Nanobody designs against an RskA C-terminal domain protein

The target is the anti-sigma K factor RskA C-terminal domain-containing protein from Cereibacter changlensis.

Target sequence: MAVEPRPAAPALTATLSATAEPLTFAASYDAATEELTVTHTAGPNPGADSSYELWVIVGAGAPASLGLIDAQTVTRNLPALTPGATLAVSREPLGGSPDGAPTEVLVSGVVTSS

Starting nanobody, numbered sequentially along the chain: QVQLVESGGGLVQAGGSLRLSCAASGRTDSIKLMGWFRQAPGKEREIVGAIRWSDGSTYYADSVRGRVTISRDYAQNTVYLQMNSLKPEDTAVYYCAASEFDLGTPRGIWFRVDYWGQGTQVTVSS

Here is the predicted structure of the unmutated complex.
Amino acid sequence: MAVEPRPAAPALTATLSATAEPLTFAASYDAATEELTVTHTAGPNPGADSSYELWVIVGAGAPASLGLIDAQTVTRNLPALTPGATLAVSREPLGGSPDGAPTEVLVSGVVTSS
Amino acid sequence: QVQLVESGGGLVQAGGSLRLSCAASGRTDSIKLMGWFRQAPGKEREIVGAIRWSDGSTYYADSVRGRVTISRDYAQNTVYLQMNSLKPEDTAVYYCAASEFDLGTPRGIWFRVDYWGQGTQVTVSS
Repeated sequence: MAVEPRPAAPALTATLSATAEPLTFAASYDAATEELTVTHTAGPNPGADSSYELWVIVGAGAPASLGLIDAQTVTRNLPALTPGATLAVSREPLGGSPDGAPTEVLVSGVVTSS
Repeated sequence: QVQLVESGGGLVQAGGSLRLSCAASGRTDSIKLMGWFRQAPGKEREIVGAIRWSDGSTYYADSVRGRVTISRDYAQNTVYLQMNSLKPEDTAVYYCAASEFDLGTPRGIWFRVDYWGQGTQVTVSS
């Protein structure tokens, strides 16, 4: 007898985009593993002297960095992400933001239940 | 260039109401988002709420939800913050902010503020 697959845990998703901006990213979050996966789905890579950096807002406070997007797909551990949080990608100097705040935000999206 | 001028701050008793105004001047047709932030002594600046200029949609922080309303006067390029049921913890400098970047949601203003006002003090006494 084949074992029936367990149902997948609910996923949270976001599409990071902006009006008239060709750049997009897709985000998915697995609550069971607490892993956020972000994929560069359209638009240019950063220039040779630039980096893309991933950010999150979960309340009224300032954005927090989730590190660089230095590959087409990146995965980050992010405890307790819930719907309503906002993700964004900024263009930064090579290596990332020098002061812990985004320099030039290009796209964003709200995390929702899929 | 855009200039933002806040007004309407002051001293008010707990339970009272206050209306802040933020008048935008200069190249105001470039503004896509406007909002209100506050910073209490010894605390980090936080968003109070924001409005998206194109469709009027709003966002309010949980700490003020149900007690504040953001509105706009299209003819005067002015944004208002109506605050009711004021508490001593609402004491802060309140800043008007504007962004030329439309991220599709008013909450997104926190990612990119292009212009700040000078701030107006609100003090709530018990």

All structures and outcomes here are computational predictions, not laboratory measurements.

Problem 1. Suppose the starting nanobody, the first baseline, receives L103V+R107Y in its CDR3 loop. Would that be an upgrade for binding? Solution. No, it is a predicted downgrade. In the baseline, L103 rests against target V105 and S108 and makes a backbone hydrogen bond to S108. R107 lies against target I57 and hydrogen-bonds to the backbone of target G59 and G84. The new design has no reliable modelled position on the target, and with two swaps at once, neither can be singled out.

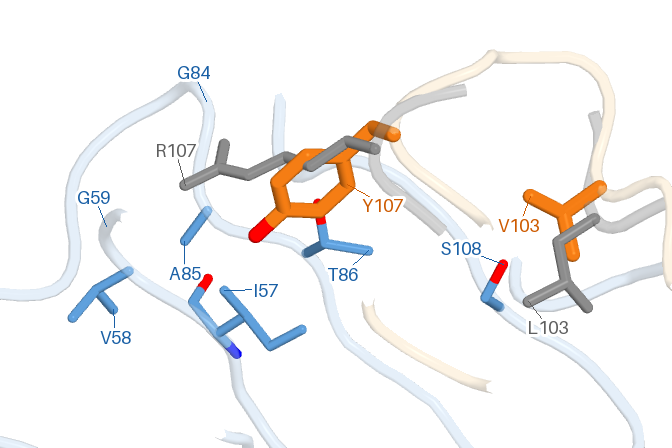
L103V+R107Y laid onto the baseline pose near target I57, G59, G84 and S108, with old side chains gray, new ones orange and target residues blue. Each close-up shows one of several predicted models, with close polar atoms joined by dashes; the text follows the consensus of the predictions, so the two can differ.

Problem 2. Might F111N, also in CDR3, be expected to bind the target more poorly? Solution. Yes, poorer binding is expected. The binder's F111 sits on a largely nonpolar patch formed by target W55, I57, P63, T86, L87, A88 and V105, mostly strand residues. With asparagine, the complex becomes uncertain. A small polar amide is probably a poor cover for this surface.

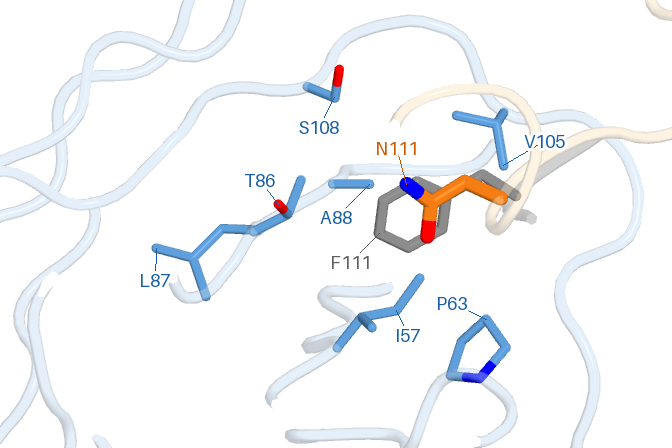
F111N laid onto the baseline pose near target I57, P63, A88 and V105.

Problem 3. In short, what is the expected effect of F111I on binding? Solution. It is expected to diminish binding. Isoleucine keeps this binder position hydrophobic, yet no dependable docking emerges. Greasiness alone seems insufficient: the broad, flat phenyl ring may span the patch from target I57 to V105 in a way a branched chain cannot.

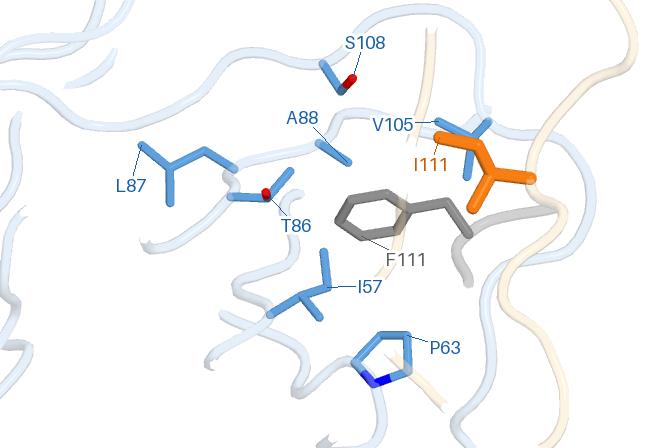
F111I with target I57, P63, T86, A88 and V105.

Problem 4. Is L103V on its own a good idea or a bad idea for binding? Solution. A bad idea, as predicted binding drops. Leucine's contacts with target V105 and S108 give way to an unsettled complex, so this swap is harmful even without R107Y. Valine is shorter and branches nearer the backbone, but there is no trustworthy structure to show whether either difference matters.

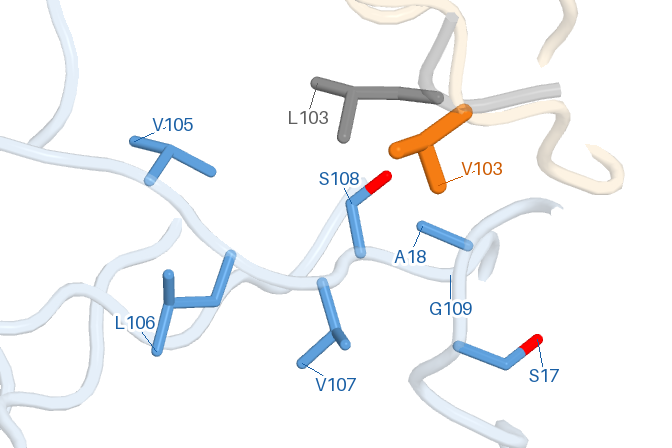
L103V laid onto the baseline pose near target V105, L106, V107 and S108.

Problem 5. If R107Y alone were adopted, would it be worth keeping? Solution. No, predicted binding declines, so each half of design 1 is unfavorable separately. The binder's arginine reaches the backbone of both target G59, in a loop, and G84, on a strand. The tyrosine design cannot be placed with confidence. Its long, rigid ring with a single hydroxyl may be unable to bridge those two points.

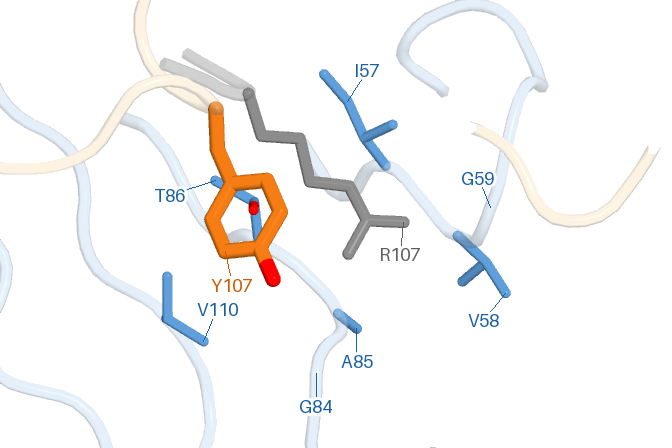
R107Y with target I57, V58, G59, G84 and T86.

Problem 6. Suppose W110L is swapped into CDR3. Would that be an upgrade? Solution. No, the prediction is a downgrade. The binder's W110 lies against target I57 and the loop residues G61, A62 and P63, and it hydrogen-bonds to the backbone of target A60 and G61. Leucine leaves the binding mode unresolved, plausibly because it offers much less surface to this loop and has no ring to lay against the proline.

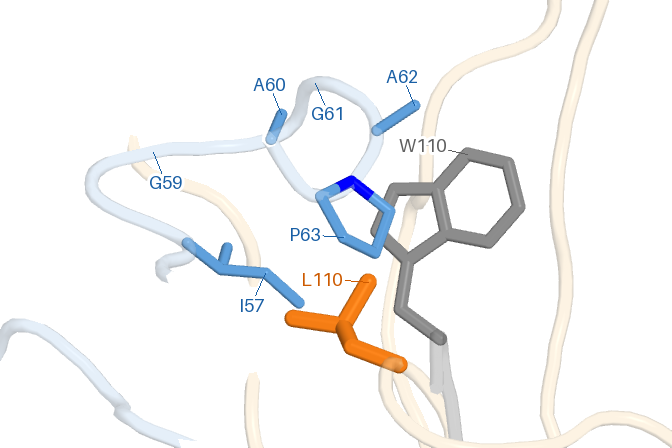
W110L laid onto the baseline pose near target I57, A60, G61, A62 and P63.

Problem 7. Might L103A be expected to bind more poorly? Solution. No, it should bind far better, and it becomes the baseline. Alanine gives up leucine's packing against target V105 and S108 but keeps the backbone hydrogen bond to S108. Elsewhere, binder F101 gains contact with target V107, and binder R107 adds a hydrogen bond to the backbone of target V58. Leucine's bulk is evidently dispensable, and removing it may let CDR3 settle more closely against the target.

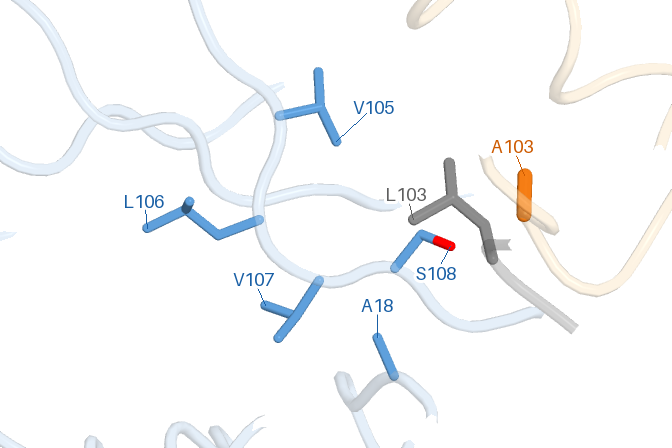
L103A with target V105, L106, V107 and S108.

Problem 8. Briefly, what effect is W110R expected to have? Solution. It is expected to diminish binding greatly. In the new baseline, binder W110 still covers target G61, A62 and P63 and bonds to the backbone of A60 and G61. Arginine is large and can donate hydrogen bonds, but its design finds no convincing fit. A flexible, charged chain probably cannot replace an aromatic face on this uncharged loop.

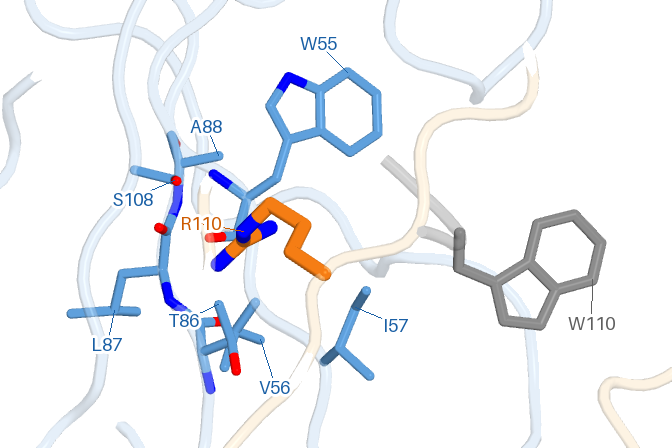
W110R laid onto the baseline pose near target W55, I57, T86 and A88.

Problem 9. And W110K: good idea or bad idea? Solution. A bad idea, with a steep fall in predicted binding. Tryptophan's contacts along target A60 to P63 are again replaced by an uncertain complex. Leucine, arginine and lysine all fall short at this binder position, which suggests that the missing ring matters more than the added charge alone.

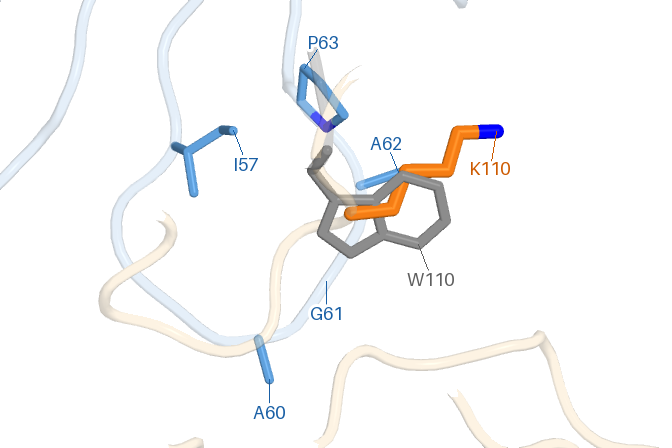
W110K laid onto the baseline pose near target A60, G61, A62 and P63.

Problem 10. If Y59W+T105S, in CDR2 and CDR3 respectively, were adopted, would the pair be worth keeping? Solution. Yes, predicted binding improves, and both swaps join the baseline. Binder Y59 only grazes target G59 and A60, whereas the larger W59 packs against them. Binder T105 presses on target T86 and V110, while S105 just brushes them. Binder R107 gains packing with target V58, and F111 with target V56, although W110 loses both hydrogen bonds to the target backbone. Better coverage of the loop by W59 is a plausible cause, but neither swap is tested alone.

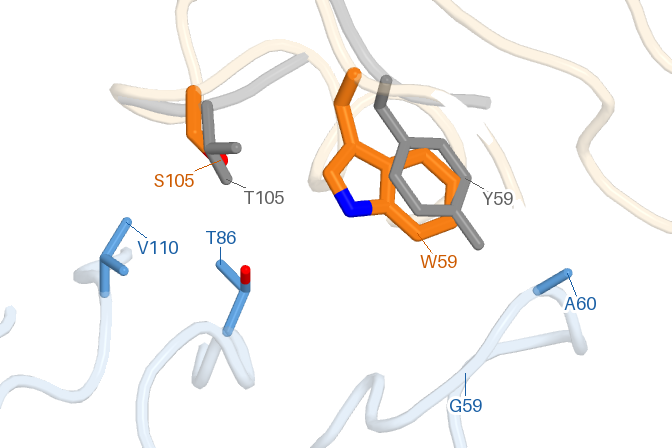
Y59W+T105S with target G59, A60, T86 and V110.

Problem 11. Suppose R107H is swapped in next. Would that be an upgrade? Solution. Yes, a large predicted upgrade, and it is carried into the baseline. Histidine keeps arginine's packing against target I57 and V58 and its hydrogen bonds to the backbone of target G59 and G84. It loses the bond to V58 but adds packing against target A85 and a hydrogen bond to target T86. A compact ring with two nitrogens appears to suit this junction of loop and strand better than long arginine or bulkier tyrosine.

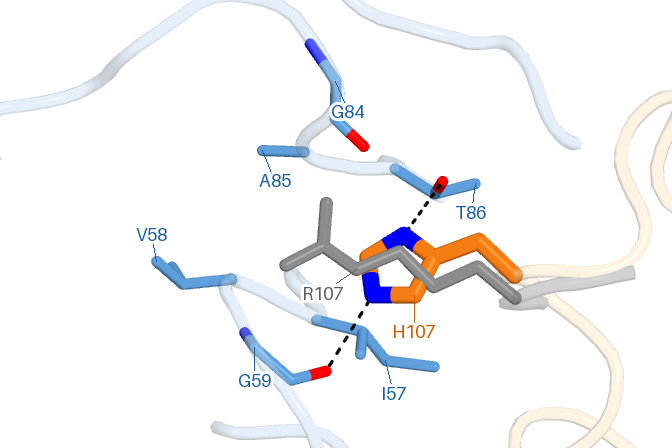
R107H with target I57, V58, G59, G84, A85 and T86.

Problem 12. Might S105A be expected to bind more poorly? Solution. Yes, much poorer binding is expected. Binder S105 makes only glancing contact with target T86 and V110, yet removing its hydroxyl leaves no reliable complex. The contacts do not explain so large a loss. The hydroxyl, which the original threonine also carries, might help hold CDR3 in shape.

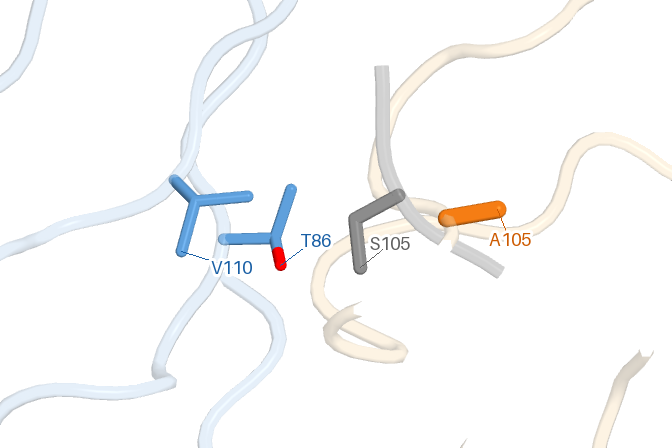
S105A laid onto the baseline pose near target T86 and V110.

Problem 13. What is the expected effect of A103T? Solution. It is expected to have little or no effect, and the baseline keeps alanine. Threonine packs against target S108 in place of alanine's backbone hydrogen bond, while binder F101 trades contact with target S108 for target A18. These exchanges may roughly cancel. Threonine branches just as valine does, so branching alone is unlikely to explain design 4, though that swap is made on a different baseline.

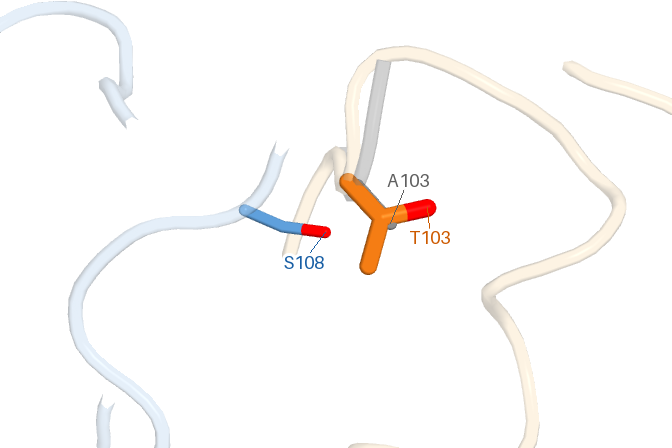
A103T with target S108.

Problem 14. Is F101Y+G104I, both in CDR3, a good idea or a bad idea? Solution. A bad idea, since predicted binding drops sharply. Binder F101 lies along the target strand from V105 to S108, and G104 sits at the fringe of target V110. With both swaps, the nanobody has no well-defined placement. The tyrosine hydroxyl might be awkward against that mostly nonpolar strand, or isoleucine might crowd the loop where glycine lets it bend. This design cannot separate the two.

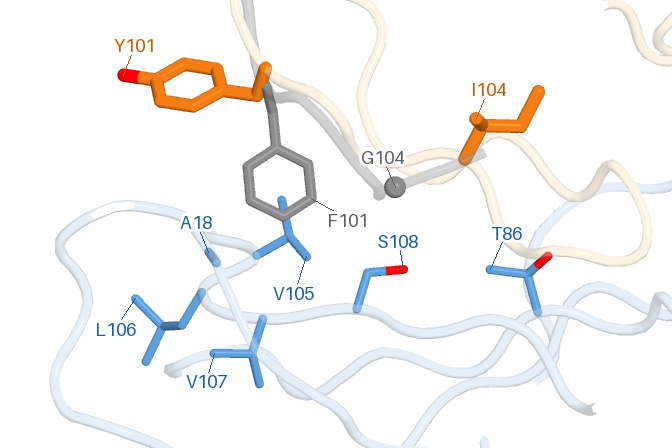
F101Y+G104I laid onto the baseline pose near target V105, L106, V107 and S108.

Problem 15. If F111A were adopted, would it be worth keeping? Solution. No, predicted binding declines. The nanobody still docks, which makes the loss visible. Binder F111 touches target W55, V56, I57, P63, T86, L87, A88 and V105, while alanine reaches only V105. A methyl group presumably leaves most of the hydrophobic patch unfilled.

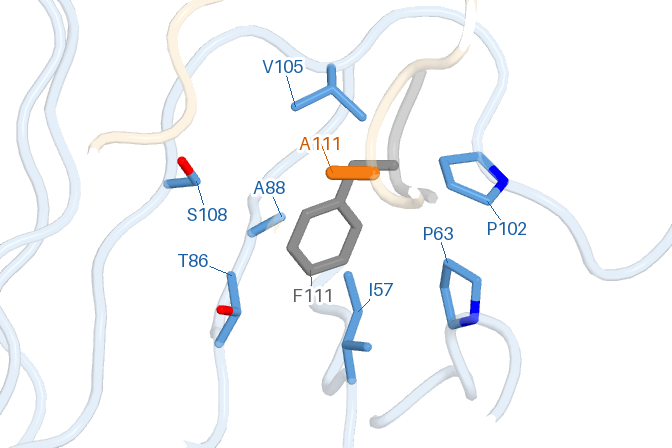
F111A with target I57, P63, T86, A88 and V105.

Problem 16. Suppose F111Q is swapped in instead. Would that be an upgrade? Solution. No, it is a large predicted downgrade, with no credible docking to replace phenylalanine's broad contact. Glutamine has more reach than alanine yet fares worse, perhaps because burying its amide among target I57, L87 and V105 costs more than leaving a gap. Together with the asparagine and isoleucine results, this points to a need for both nonpolar character and the ring's shape.

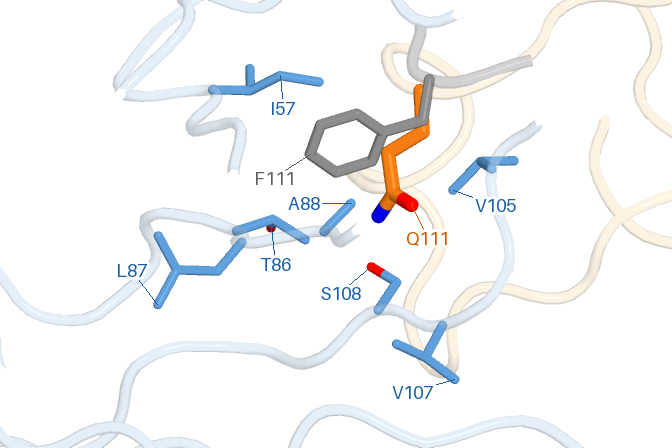
F111Q laid onto the baseline pose near target I57, T86, L87, A88 and V105.

Problem 17. Might F101V be expected to bind more poorly? Solution. Yes, far poorer binding is expected. The binder's phenylalanine covers target V105, L106, V107 and S108, whereas valine only skims V105. Binder W110 regains contact with target I57 and its hydrogen bonds to the backbone of target A60 and G61, but binder W59 loses its packing on A60. The recovered bonds apparently cannot make up for uncovering the strand.

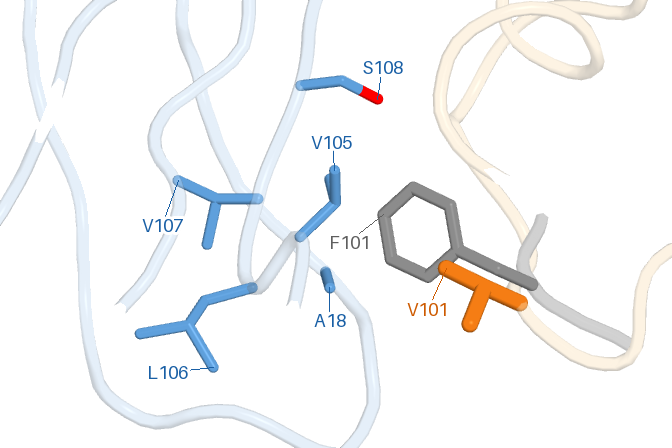
F101V with target A18, V105, L106, V107 and S108.

The best design overall is design 11, which carries Y59W+L103A+T105S+R107H. It has a confidently modelled interface and is predicted to bind far better than the starting nanobody.

Final sequence: QVQLVESGGGLVQAGGSLRLSCAASGRTDSIKLMGWFRQAPGKEREIVGAIRWSDGSTWYADSVRGRVTISRDYAQNTVYLQMNSLKPEDTAVYYCAASEFDAGSPHGIWFRVDYWGQGTQVTVSS

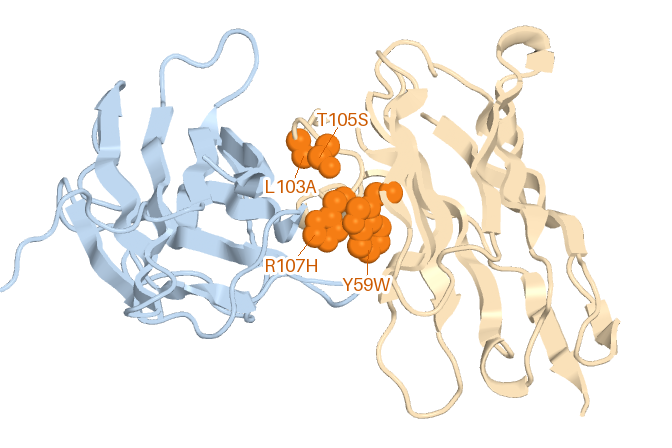
The whole final complex, with the target pale blue, the binder pale orange and the side chains that differ from the start shown as orange spheres.

The predictions favor a binder whose CDR3 lays aromatic side chains on the target's largely nonpolar surface. Binder F111 covers the central patch around target I57, A88 and V105, F101 covers the strand from target V105 to S108, and W110 rests on target A62 and P63. Binder R112 adds contact with target V105. The target loop at G59 and A60 is met by binder W59, although its benefit is seen only together with T105S. Framework residues E46 and I47, which are never varied, also touch target A60, with I47 making a backbone-to-backbone hydrogen bond.

Between the aromatic anchors, the predictions favor compact residues. Binder position 107 does best with histidine, which hydrogen-bonds to target G59, G84 and T86. Position 103 suits alanine, with threonine about equal, and position 105 prefers serine to alanine. The swaps they disfavor are those that remove the ring at binder positions 101, 110 or 111, whether for a smaller hydrophobic residue, a charge at 110 or an amide at 111. Leucine or valine at 103, tyrosine at 107 and the pair F101Y+G104I are also best avoided.